A phenylalanine on a strand of the target, a phage associated protein, lay at the heart of this site, in a patch shared with two isoleucines and a tyrosine and bordered by charged residues. The starting binder was a helical miniprotein of 90 residues.

Target sequence: MNIQLQGHIVGVKKINGQIEGKSFDYCCLIVATPLDSSQGNALGSSTTEYDFGGSANFEQFRNAQFPIEANLNVEIVTTGKTQKLKVIGFQLVKKG

Starting binder: SRRRREARRKVRELIRYLEEGDYERFLETVESIDYSELSAELQFYIDVLKQFAKFWVYGEDPKLGLSPEEAERFAIRVAFRLAREILEAL

Here is the predicted structure of the unmutated complex.
């Protein structure tokens, strides 16, 4: 299932290394979204890590200024009792 | 420090869950570790353990160029090794 999510990319991590000659090559976005404040019981944002392909995807953020406001295309995969969240694309929202 | 002691306790639990084959609890436990202040090497090891957990629980391909059976054997053996190395470093 694909959804659109507006949020702030507050960080990016990459995993790129080897163990016993096998390569581990991943990128994750750390995205802050507002907490539900409509009931008066929460303020601020929550963060979630989203899979974002291989570690090469990190390079586009090397000189970025965080936070980055973005509209994220998120794929949701349900596997029994949990959901996996994957960013399959995003569009920048400039002006923050 | 308290953060290191808590991480150490959770890594011991990871080893126990590996021995039991309880990959769902392994995933829950490894995702709960606060490792932001650990060395870059240990952070990498924990990130790899997270990928193995996703492989076991969700079937996410770890992209190792191995058959599924080979990948499972590799992941189990290496997870034991990495967990023990993390404990020794903590």
């Amino acid at each position: 299932m694909n959804i659109q999510l507006q949020g702030h990319i507050v960080g990016v991590k990459k995993i790129n290394g080897q163990i016993e000659g096998k390569s581990f090559d991943y990128c994750c976005l750390i995205v802050a979204t507002p907490l539900d404040s409509s009931q008066g019981n929460a303020l601020g944002s929550s963060t979630t890590e989203y899979d974002f392909g291989g570690s090469a995807n990190f390079e586009q953020f090397r000189n970025a200024q965080f936070p980055i406001e973005a509209n994220l295309n998120v794929e949701i995969v349900t596997t029994g009792k949990t959901q996996k969240l994957k960013v399959i694309g995003f569009q920048l929202v400039k002006k923050g | 420090s308290r953060r290191r002691r808590e991480a150490r306790r959770k890594v011991r639990e990871l080893i126990r869950y590996l021995e039991e084959g309880d990959y769902e609890r392994f995933l829950e436990t490894v995702e709960s570790i606060d490792y932001s202040e650990l060395s870059a090497e240990l952070q990498f090891y924990i990130d790899v353990l997270k990928q193995f957990a996703k492989f076991w629980v969700y079937g996410e391909d770890p992209k190792l160029g191995l058959s599924p059976e080979e990948a499972e054997r590799f992941a189990i053996r290496v997870a034991f090794r990495l967990a023990r190395e993390i404990l020794e470093a903590l």

Every structure and outcome here reflects a computed view of the interface, and none was measured in a laboratory.

The first variant carried P62->L, in a binder loop where the proline's backbone made a hydrogen bond to target Y26. Given this mutation, the variant was expected to surpass the starting design in binding, and it became the running best. Leucine kept the hydrogen bond, and binder F74 gained contact with target F24, the central phenylalanine. Releasing proline's constraint on the backbone may have let the loop and its neighbours settle more favorably.

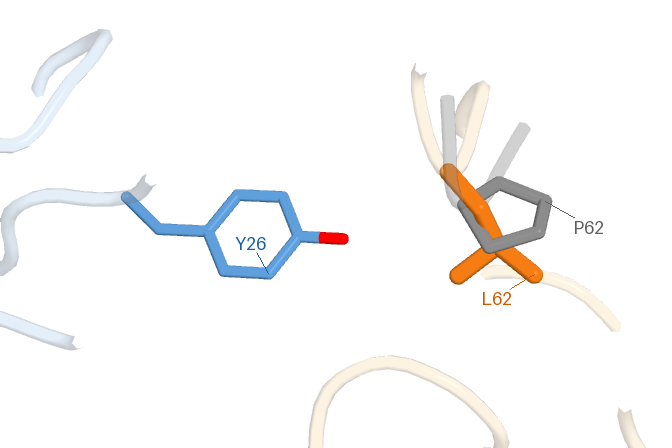
P62->L beside target Y26, with the old side chain in gray, the new one in orange and the target in blue. Dashes in these pictures mark polar contacts in a single prediction; only those that persist from model to model count as bonds in the text.

L66->Y/F74->W changed a binder loop residue that lay against target K22 and a helix 4 residue that touched target K22 and F24. With both mutations, predicted binding came out about equal to the running best, and neither was kept. The new rings preserved those contacts, and W74 also reached target I19. However, binder L62 lost its bond to target Y26, and binder L64 traded contact with target F24 for a backbone hydrogen bond to target K22. Gains and losses may have cancelled.

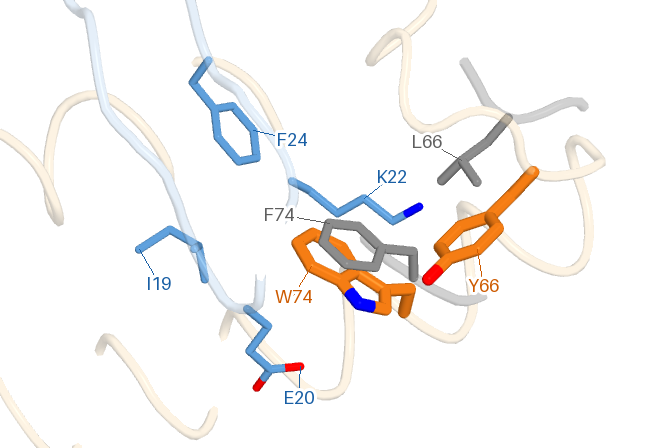
L66->Y/F74->W with target I19, E20, K22 and F24.

L64->Q replaced the binder loop leucine that rested on target F24. As a result, modelled affinity decreased. The glutamine lay against target K22 and hydrogen bonded to the backbone of target S23, while the binder lost salt bridges to target K13 and E49 and its backbone bond to target Y26. A polar side chain was probably a poor substitute for leucine's cover over the aromatic ring.

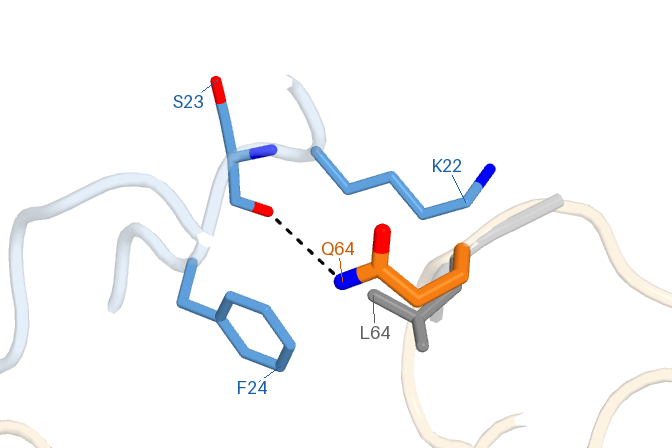
L64->Q with target K22, S23 and F24, the old binder laid onto the new pose.

E24->Q removed a charge from binder helix 2, where the glutamate in the running best only grazed target T79, G80 and K81. The mutation was predicted to render the binder neither more nor less potent, and it was not carried forward. Glutamine made no lasting contact, suggesting that this peripheral charge contributed little.

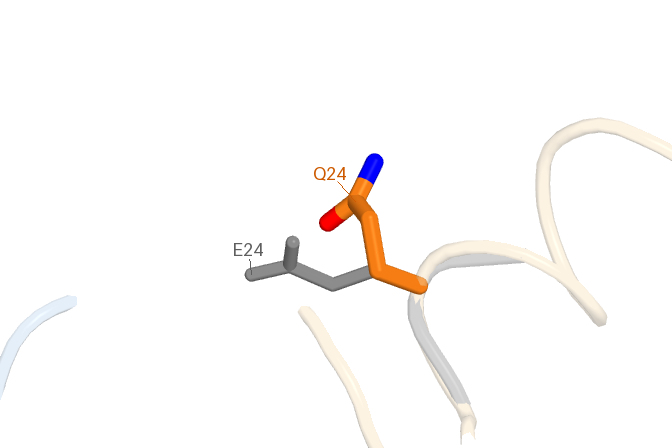
E24->Q, with the old binder laid onto the new pose and no target residue near enough to draw.

Y58->H altered a tyrosine in binder helix 3 that sat against target T79, T82 and K84. Given histidine there, the variant was expected to equal the running best, which stayed in place. H58 touched target T82 and made backbone hydrogen bonds to T79 and T82, but the K84 contact disappeared, as did binder D47's salt bridge to target K13. The new polar bonds seemingly did no more than offset the losses.

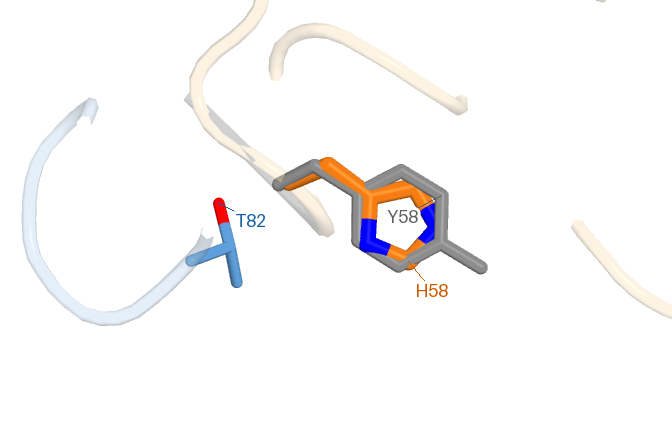
Y58->H beside target T82, the old binder superimposed on the new pose.

V57->L lengthened the neighbouring binder residue, which only brushed target T79. With leucine, computed binding came out about level with the running best, so valine stayed. The longer side chain merely skimmed target T82, and probably sat too far from the surface to bury much of it.

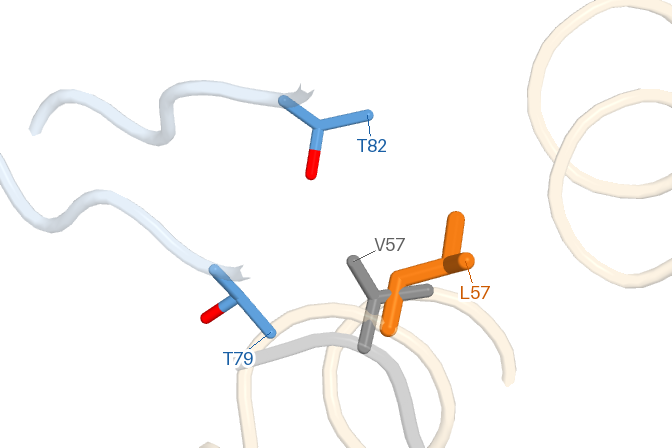
V57->L near target T79 and T82.

Y58->F took the hydroxyl off the binder tyrosine that touched target T79, T82 and K84. As a result, predicted affinity increased, and the mutation joined P62->L in the running best. Phenylalanine nestled against target V77, T79, Q83 and K84, while binder L27 and E28 gained contact with target T82. A wholly nonpolar ring may have suited the valine and the carbon portions of its neighbours better than tyrosine or histidine did.

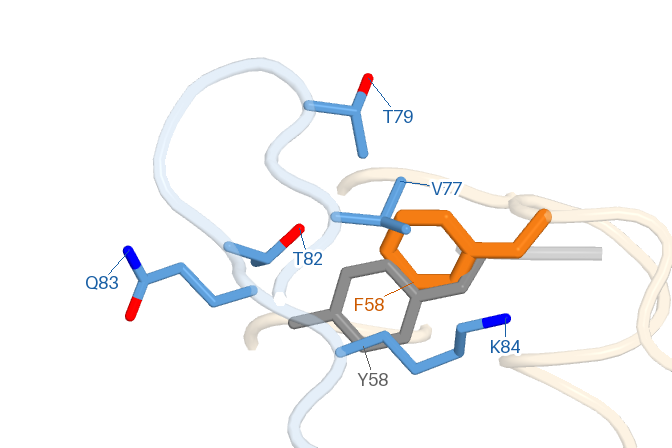
Y58->F among target V77, T79, T82, Q83 and K84.

In F44->M/L62->Y, the binder gave up a helix 3 phenylalanine spanning target I15, G17, I19 and F24, along with the leucine whose backbone bonded to target Y26. The pair rendered the binder less potent in the prediction and was dropped. Methionine held only target I15, and Y62 leaned on target F24 without the backbone bond. Losing the ring's broad coverage was a plausible cause, though the two effects could not be separated.

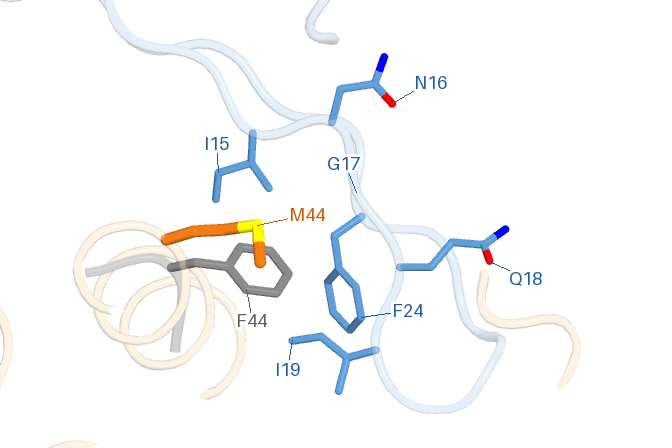
F44->M with target I15, N16, G17, Q18, I19 and F24.

D47->W replaced an aspartate in binder helix 3 that formed a salt bridge with target K13 and touched target I15. Given this mutation, the variant was expected to fall short of the running best. Tryptophan lay against target I15 and Y26, but the salt bridge was gone, as was binder L62's bond to Y26. The added bulk apparently could not repay the loss of those polar interactions.

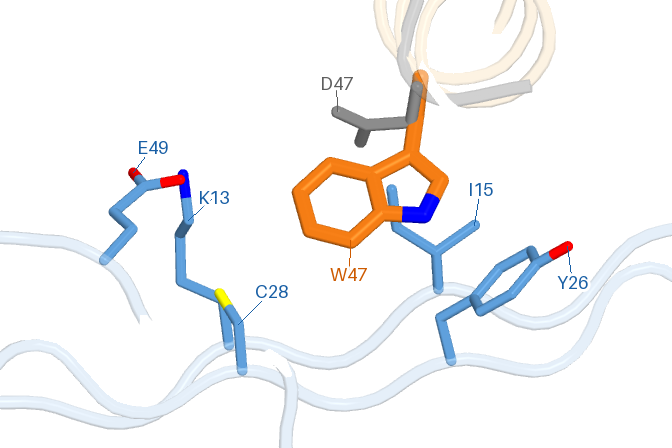
D47->W with target K13, I15, Y26, C28 and E49.

Q51->E put a charge on the binder helix 3 residue that rested against target Y26. With glutamate, modelled binding came out weaker than for the running best. The Y26 contact persisted, so the contacts did not explain the result. Repulsion from nearby target D51, or the cost of partly burying a charge, may have been responsible.

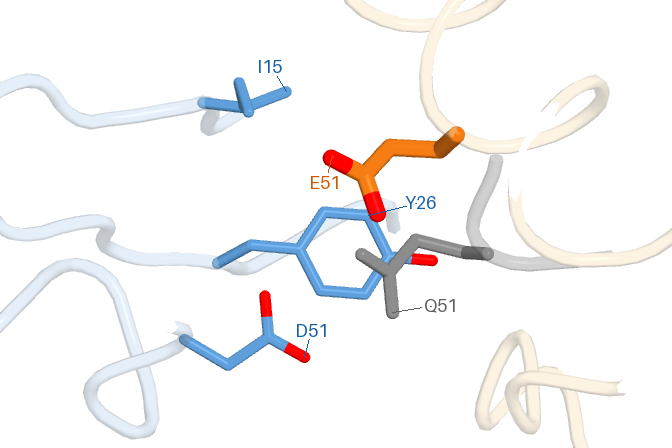
Q51->E with target I15, Y26 and D51.

F44->Y added a hydroxyl to the binder ring lying across target I15, G17, I19 and F24. As a result of this single change, computed affinity decreased. Tyrosine retained target I15 and I19 but lost G17 and F24. Glycine leaves the strand's backbone open to a flat ring, and the hydroxyl probably displaced the ring from that close fit.

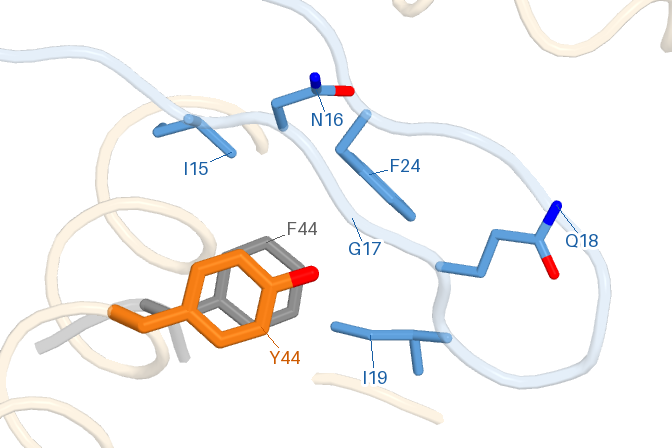
F44->Y beside target I15 through I19 and F24.

K54->R/L62->N exchanged the binder helix 3 lysine paired with target D51 and the loop leucine bonded to target Y26. Together the mutations were predicted to render the binder less potent. Neither new residue kept a stable contact, and binder F44 and F58 lost touch with target F24 and V77, respectively. Arginine preserved the charge without preserving the salt bridge, which hinted that geometry mattered, but either mutation could have caused the decline.

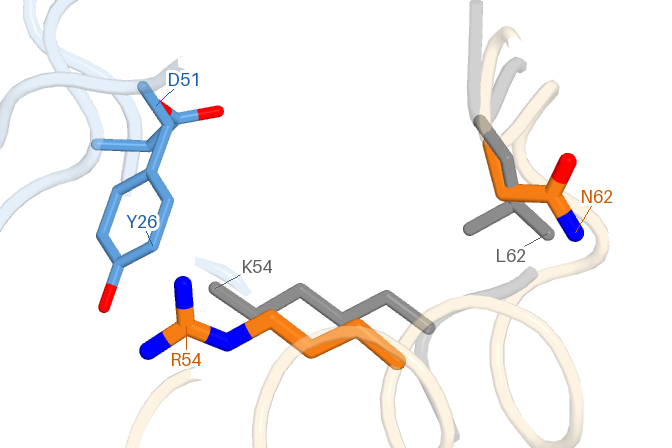
K54->R/L62->N with target Y26 and D51.

F44->L/F74->Y changed two binder phenylalanines, the first covering target I15, G17, I19 and F24, the second touching target K22 and F24. Given both, the variant was expected to bind less well than the running best. Leucine reached only target G17, whereas Y74 kept its contacts and added a hydrogen bond to the backbone of target I19. Position 44 was the likelier source of the loss, in line with its other substitutions, although leucine was not tried alone.

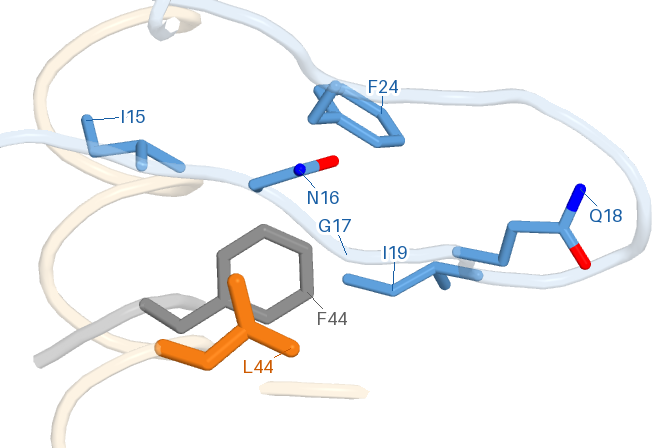
F44->L against target I15 through I19 and F24.

K50->Q/V78->A removed a binder helix 3 lysine that paired with target E49 and shortened a helix 4 valine at the fringe of target I19 and E20. With these mutations, predicted binding came out weaker than for the running best. Q50 only grazed target K13, and A78 scarcely reached target I19. Binder K54 picked up target E49, but binder E31 also lay near that like charge, and the binder lost Y35's hydrogen bond to target K13 and the helix 2 contacts with target T82. A disturbed charge network may have been the cause, though the alanine could have contributed.

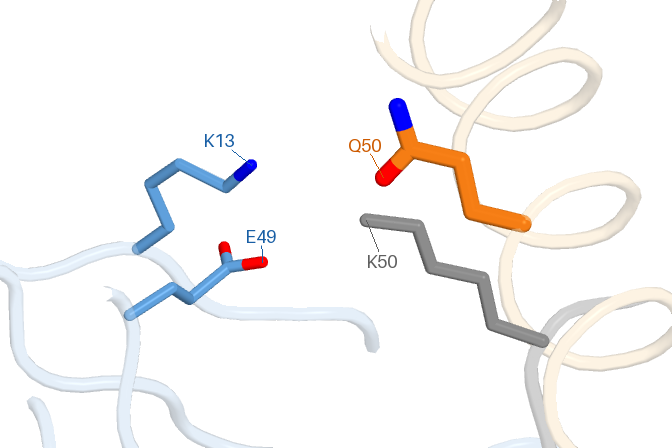
K50->Q with target K13 and E49.

D47->N neutralized, with little change in shape, the binder aspartate that paired with target K13 and touched target I15. As a result, modelled affinity fell. Asparagine kept the I15 contact and lost the salt bridge. Taken with the tryptophan variant, this suggested that negative charge was what mattered at this position.

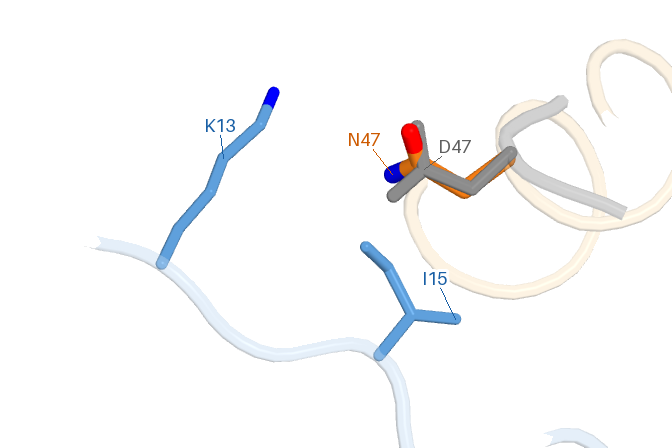
D47->N beside target K13 and I15.

L27->H/P68->K changed a binder helix 2 leucine resting on target T82 and a helix 4 proline with no lasting target contact. The pair was predicted to render the binder more potent, and both were kept. Histidine stayed against target T82 and added a hydrogen bond to it, while K68 made no firm contact. Binder E28 lost touch with T82, and binder R25 came near the like charge of target K81. The new hydrogen bond offered a plausible explanation, but an indirect benefit from replacing the proline could not be excluded.

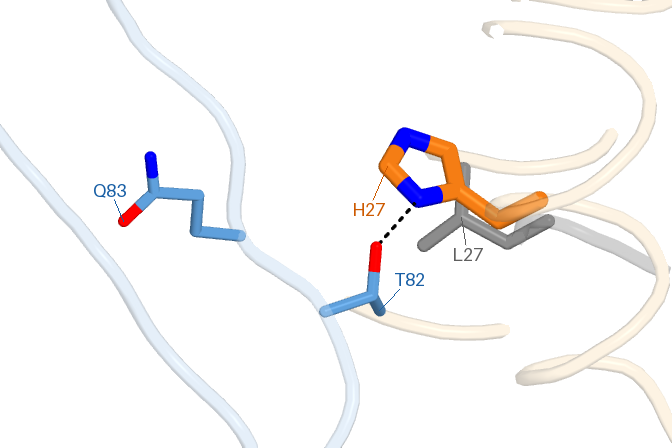
L27->H with target T82 and Q83.

That variant was the best overall. It carried L27->H/Y58->F/P62->L/P68->K and was predicted to bind far better than the starting design, with a confidently modelled interface.

Final binder: SRRRREARRKVRELIRYLEEGDYERFHETVESIDYSELSAELQFYIDVLKQFAKFWVFGEDLKLGLSKEEAERFAIRVAFRLAREILEAL

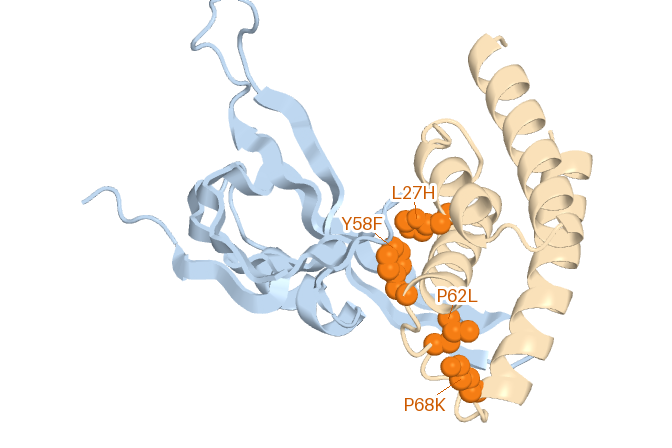
The whole final complex, with the target in pale blue, the binder in pale orange and the side chains that differ from the start as orange spheres.

The predictions favored a binder whose helix 3 presented two nonpolar rings: F44 over target I15, G17, I19 and F24, and F58 against target V77 and the stretch from T79 to K84. Tyrosine did less well at both positions, and the variants with methionine or leucine at 44 also fell behind, each alongside another mutation. Binder V48, F52 and L64 gave target F24 further hydrophobic cover, and leucine was preferred to proline at binder position 62. At binder position 27, a histidine able to hydrogen bond to target T82 was favored, at least in company with K68.

Around that core, the predictions favored matched charges, most clearly binder D47 opposite target K13. Binder K50 and K54, facing target E49 and D51, also appeared worth keeping, though that evidence came from paired mutations. The changes to avoid in the binder were loss of the negative charge at 47, an acid in place of neutral Q51, and a polar replacement for L64. Extra bulk at binder positions 57, 66 and 74, or neutralizing binder E24, brought no predicted gain.